Biochemist: The target is the phosphonate C-P lyase system protein PhnG from Desulfobulbaceae: MQIKRENLNDLLQEIAREDVQHLADRISRRAVIHILQHSTQHTLLVPVFDPVSQSRFYSGEALVTSAVVQVNGCNGWAMVMDDQPELALAIAVLDGAWGAVLFREDIARLVQQGIRSRTLTRQRQQNEVAATEVNFDLL

The starting nanobody, numbered sequentially along the chain, is: QVQLQESGGGLVQPGGSLRLSCAASGSISNIYAMGWYRQPPGKQREWVATIYLFGTTEYADSVKGRFAISRDNAKNTVYLQMNDLKPEDTAVYYCNADFHRGESWGQGTQVTVSS

Predicted complex (target, then binder):
Amino acid sequence: MQIKRENLNDLLQEIAREDVQHLADRISRRAVIHILQHSTQHTLLVPVFDPVSQSRFYSGEALVTSAVVQVNGCNGWAMVMDDQPELALAIAVLDGAWGAVLFREDIARLVQQGIRSRTLTRQRQQNEVAATEVNFDLL
Amino acid sequence: QVQLQESGGGLVQPGGSLRLSCAASGSISNIYAMGWYRQPPGKQREWVATIYLFGTTEYADSVKGRFAISRDNAKNTVYLQMNDLKPEDTAVYYCNADFHRGESWGQGTQVTVSS
């Protein structure tokens, strides 16, 4: 499977945070890490396109945490849902390491775990819906 | 330059508890691990516990289950909660900070476990 760097931020949030943080600690022993932006909370407006009015409006606000680092001189970035300052920094480290061509096999292994976890969750939810729909045909 | 200031040592009875603190200041941006070592009377310094930048912890077998290392990132302070203390835990405890081009040590704080 080909892993694209732009998907790291999303997929790494599907994994147990302890596994992401553990790999970030392994990277920090082998690479020089500079924090360019410490974890910072933001409120983002959630845009929704209204197909009836053909316009965009904002349906609410989302709390996110972002961070920016350098890993051996390569910039790494993260934006994670909710107030998660340690996870934001850890994902930023993994993103920077990926760009620096460091620990890519280990990062790919975690991303694969995230993909599998998301797939299993979606399959479980679909199976629950399908079980309900079996009785629908009798109505 | 990193400065480490330990506190929390003292005299305690067997089975008792102490919490050590280590505040880091100075050029702390390159620290990837902080931890505790101890030097018992007449013995070599030995590793006790480490906490890494993103929260991974490791412990010496002799203290697992009794000691807990933690960090307050806002205060740049590392703690060692020592429970169920035994006479063999008597030592000078040193805070340590690791970075790629070396390490820094605190001055040490005495812990004495005695009846």

Structural biologist: All structures and outcomes here are computed predictions of the interface, not measurements.

Biochemist: What does I28W+Y32W do in the binder's CDR1?

Structural biologist: Computed binding goes up. Tyr32 lies against the target's Ser28 and Arg29. The larger Trp32 keeps Ser28, trades Arg29 for Ile33 and Ile35 on a strand, and hydrogen-bonds to Ile33's backbone. The binder's Phe54 also reaches the target's Glu86. Binder position 28 has no lasting contact either way, so Trp32 is the likelier contributor, though neither edit is isolated. This mutant becomes the parent.

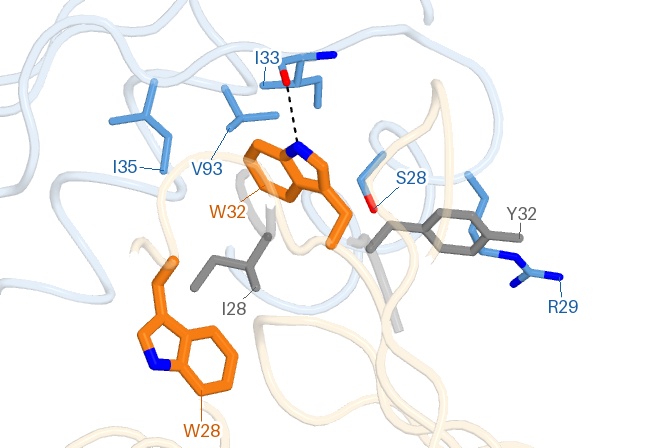
Y32W and I28W near the target's Ser28, Arg29, Ile33 and Ile35, with old side chains gray, new ones orange and target residues blue. Dashes in these pictures mark polar contacts in a single prediction; the description keeps to bonds found in a majority of the models.

Biochemist: And I31A+Y52N, in CDR1 and CDR2?

Structural biologist: Another predicted gain, and both edits carry forward. Binder position 31 stays out of steady contact, while the smaller Asn52 keeps the target's Asp25 but gives up Arg29. The pose shifts: the binder's Trp28 hydrogen-bonds through its backbone to the target's His34, and its Asn30 bonds to the backbones of Ile33 and Ile35. Trp32 lets go of Ile33, and the binder's Leu53 loses a backbone bond to Asp25. CDR1's new pairing with the strand may outweigh those losses.

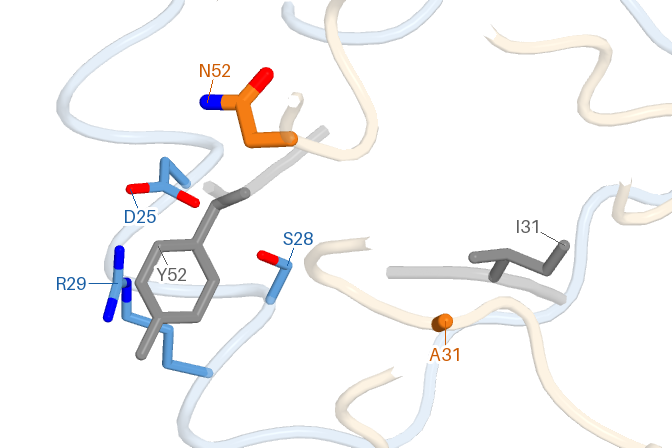
Y52N and I31A, with the target's Asp25, Ser28 and Arg29.

Biochemist: What about F54P, in CDR2?

Structural biologist: A large predicted loss. The binder's Phe54 rests on the target's Gln21, Ala24 and Asp25 from one helix and Leu89, Ala90 and Val93 from another. With proline, the nanobody cannot be placed reliably. Presumably its small ring cannot cover that largely nonpolar patch, and it also constrains the backbone.

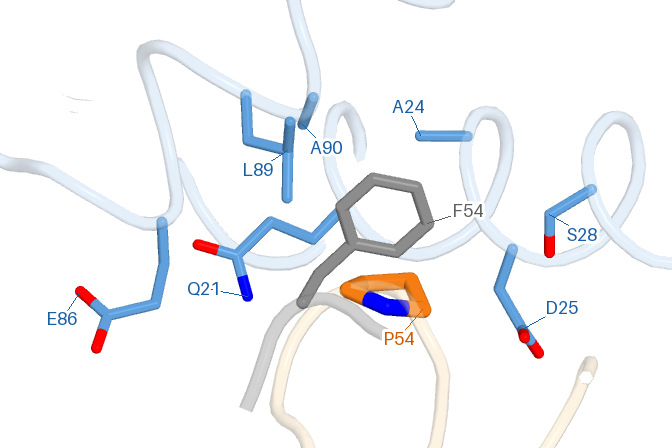
F54P overlaid on the parent's pose, near the target's Gln21, Ala24, Asp25, Leu89 and Ala90.

Biochemist: How does N52D+F54M fare?

Structural biologist: It ranks far lower, and its position on the target is uncertain. Asp52 would put a negative charge beside the target's Asp25, and methionine, though hydrophobic, lacks Phe54's flat ring. Either could be responsible.

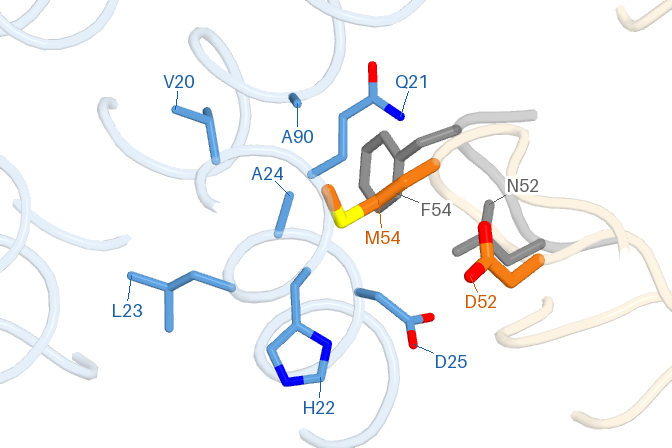
F54M and N52D overlaid on the parent's pose, near the target's Gln21, Ala24, Asp25 and Ala90.

Biochemist: What happens with N52Y+F99W, in CDR2 and CDR3?

Structural biologist: The modelled interface deteriorates. Binder position 99 has no stable contact with either ring, while Tyr52 adds the target's Arg29 to Asp25. The pose moves: the backbones of binder residues 54 to 56 bond to Asp25, but Trp28 and Asn30 lose their hydrogen bonds to the strand. That suggests the strand pairing is worth more, although Trp99 could contribute to the loss.

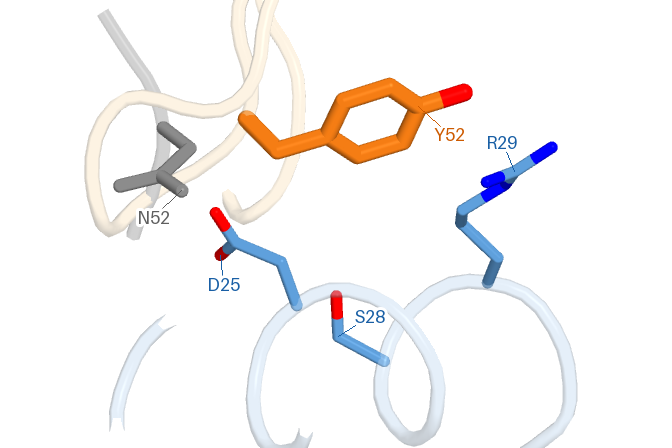
N52Y beside the target's Asp25, Ser28 and Arg29.

Biochemist: Take L53Y+G55E, both in CDR2.

Structural biologist: Computed binding goes down sharply, and no dependable pose emerges. In the parent, Leu53 leans on the target's Ile33 and Gly55 just grazes Glu86. Tyrosine might crowd the first site, and glutamate might be repelled at the second.

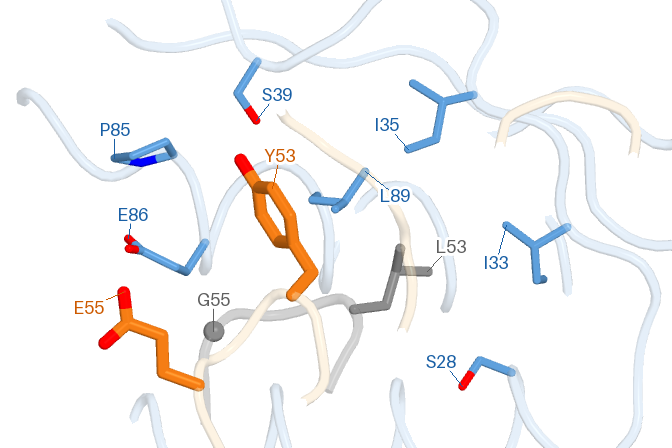
L53Y and G55E, with the target's Ile33, Ile35, Glu86 and Leu89.

Biochemist: And L53Y alone?

Structural biologist: Also a large predicted loss, again without a trustworthy pose. So tyrosine is enough to do the damage, and G55E's own effect remains unknown. Leucine's compact, nonpolar side chain probably fits against the target's Ile33 where a longer, hydroxyl-tipped ring does not.

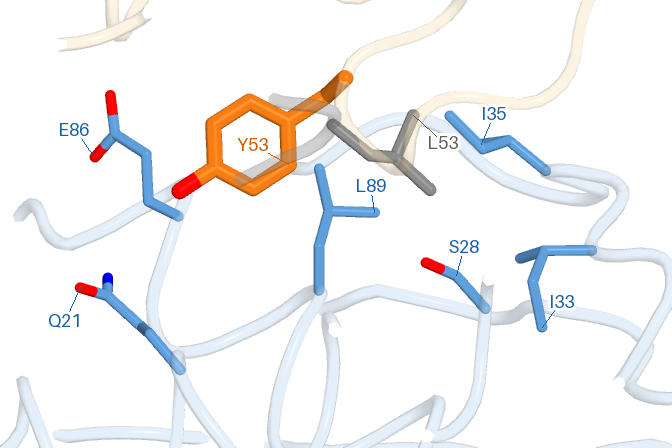
L53Y near the target's Ser28, Ile33, Ile35 and Leu89.

Biochemist: What does F54H give?

Structural biologist: It ranks much lower, with the binder's placement unresolved. Histidine is aromatic but smaller and more polar than phenylalanine, which likely makes it a poor partner for the target's Ala24, Leu89, Ala90 and Val93.

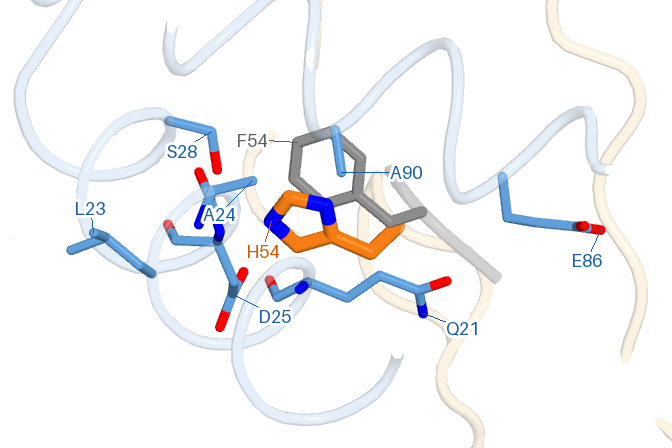
F54H overlaid on the parent's pose, near the target's Gln21, Ala24, Asp25 and Ala90.

Biochemist: How about N30I, in CDR1?

Structural biologist: The modelled interface improves, making this the new parent. The binder's Asn30 pairs backbone to backbone with the target's Ile33, touches Ile35 and hydrogen-bonds to its backbone. Ile30 gives up that last bond but keeps the pairing, and nestles against both isoleucines. Hydrophobic contact appears to repay the lost bond, and a beta-branched residue generally suits strand geometry.

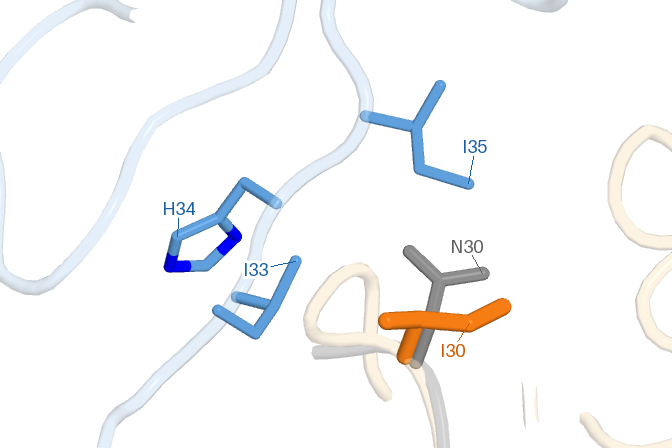
N30I alongside the target's Ile33, His34 and Ile35.

Biochemist: What comes of W28Y+H100M, in CDR1 and CDR3?

Structural biologist: Computed binding goes down. Tyr28 keeps Trp28's backbone bond to the target's His34 but no longer lies against that residue. The binder's His100 meets the target's Arg30, Ala31 and Val32, at a helix end and the following loop, whereas Met100 misses Val32. The binder's Asn52 also loses Asp25. Thinner packing may explain the result, but I can't assign it to one edit.

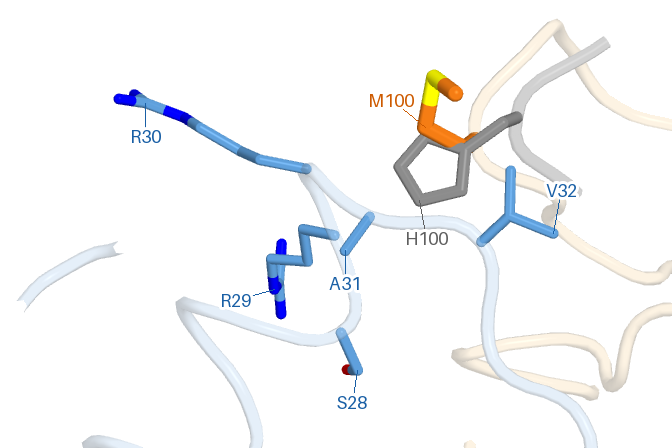
H100M near the target's Arg30, Ala31 and Val32.

Biochemist: And W28T+N52H?

Structural biologist: Here the modelled interface deteriorates badly. The small Thr28 retains the backbone bond to the target's His34 but not the packing against it. His52 touches the target's Asp25 as asparagine does, and the binder's His100 slips off Val32. These modest changes don't fully explain so large a drop.

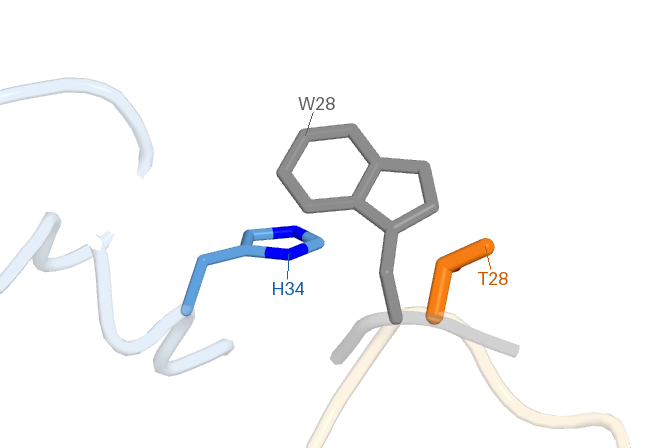
W28T next to the target's His34.

Biochemist: What is the result for F54Q?

Structural biologist: A steep predicted loss, with no credible placement. In this parent, Phe54 covers its usual helical patch plus the target's Ser28, and its backbone bonds to Gln21. Glutamine is flexible and polar, so it probably cannot replace a broad hydrophobic face.

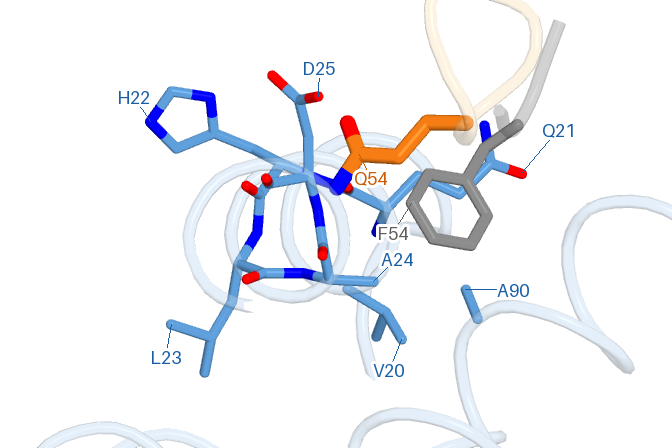
F54Q overlaid on the parent's pose, near the target's Gln21, Ala24, Asp25 and Ala90.

Biochemist: What about H100N?

Structural biologist: Computed binding is essentially unchanged, so the parent stays. Asn100 keeps the target's Ala31 and Val32 but loses Arg30. Apparently neither the histidine ring nor that Arg30 contact is essential.

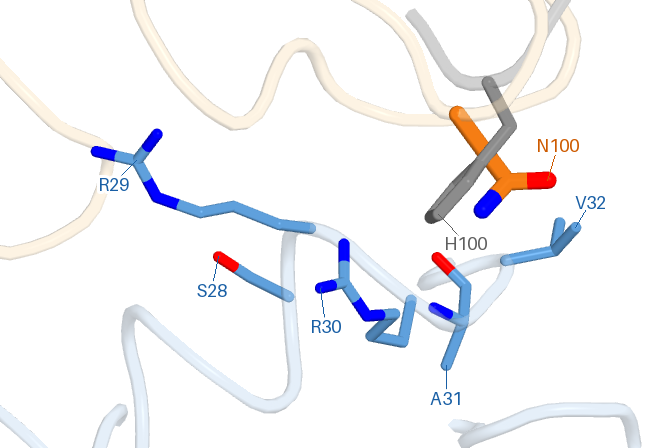
H100N near the target's Arg30, Ala31 and Val32.

Biochemist: And D98K, in CDR3?

Structural biologist: It ranks higher and becomes the parent. Neither Asp98 nor Lys98 stays in touch with the target, and the binder's Trp28 even stops packing against the target's His34, so contacts don't account for the gain. Reversing the charge might alter the loop's shape or longer-range electrostatics, but that is conjecture.

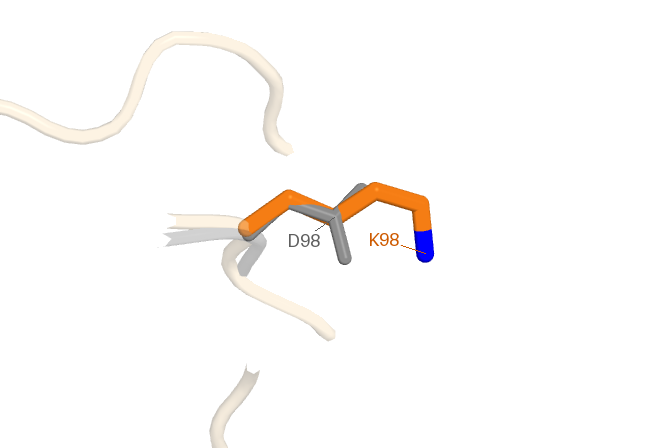
D98K, with no target residue near enough to be drawn.

Biochemist: How does F54Q+G55L compare?

Structural biologist: Computed binding goes far down, and the pose is unreliable. The binder loses Phe54's ring from the target's helices, while leucine adds bulk where Gly55 has no regular contact. F54Q alone does similar harm in the previous parent, so this says little about Leu55 except that it offers no rescue.

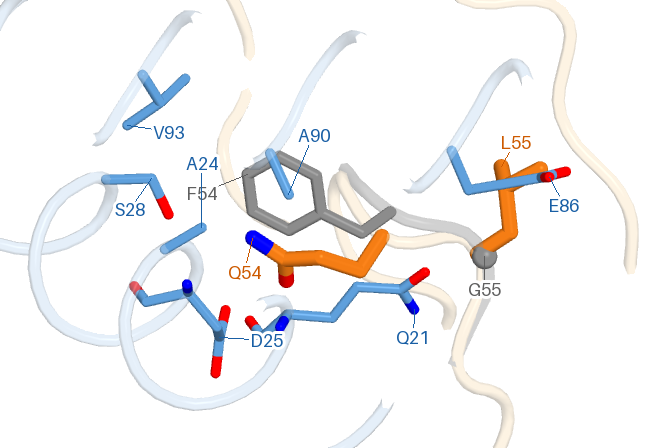
F54Q and G55L overlaid on the parent's pose, near the target's Gln21, Ala24, Asp25, Ala90 and Val93.

Biochemist: Which design is best overall?

Structural biologist: The one carrying I28W+N30I+I31A+Y32W+Y52N+D98K. It ranks far higher than the start, and its interface is predicted with confidence.

Its sequence is: QVQLQESGGGLVQPGGSLRLSCAASGSWSIAWAMGWYRQPPGKQREWVATINLFGTTEYADSVKGRFAISRDNAKNTVYLQMNDLKPEDTAVYYCNAKFHRGESWGQGTQVTVSS

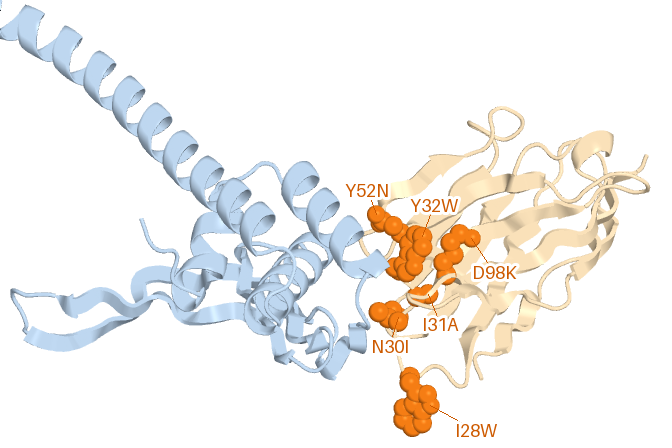
The whole final complex, with the target pale blue, the binder pale orange and side chains that differ from the start as orange spheres.

Biochemist: So what does this target want from a binder?

Structural biologist: The predictions favor two main anchors. One is phenylalanine at binder position 54, spanning the target's helices around Ala24, Leu89, Ala90 and Val93. Beside it, they favor a compact hydrophobic Leu53, which ends up on Leu89, and an Asn52 against Asp25, though position 52 never changes alone.

The other anchor is CDR1 running along the target's strand. The binder's hydrophobic Ile30 pairs with Ile33 and packs against it and Ile35, while Trp28's backbone bonds to His34. Tryptophan at 28 belongs to the better designs, but its ring's role is uncertain.

Around these anchors, the binder's Ser29 touches His34, Trp32 covers Ser28 and Arg29, and framework Ala74 meets His38. Binder position 100, by the target's Ala31 and Val32, accepts histidine or asparagine, and lysine is favored over aspartate at 98 despite making no steady contact.

The predictions argue against smaller or polar replacements for Phe54, tyrosine at 53, and changes that pull CDR1 off the strand. More tentatively, they disfavor a bulky or acidic side chain at 52.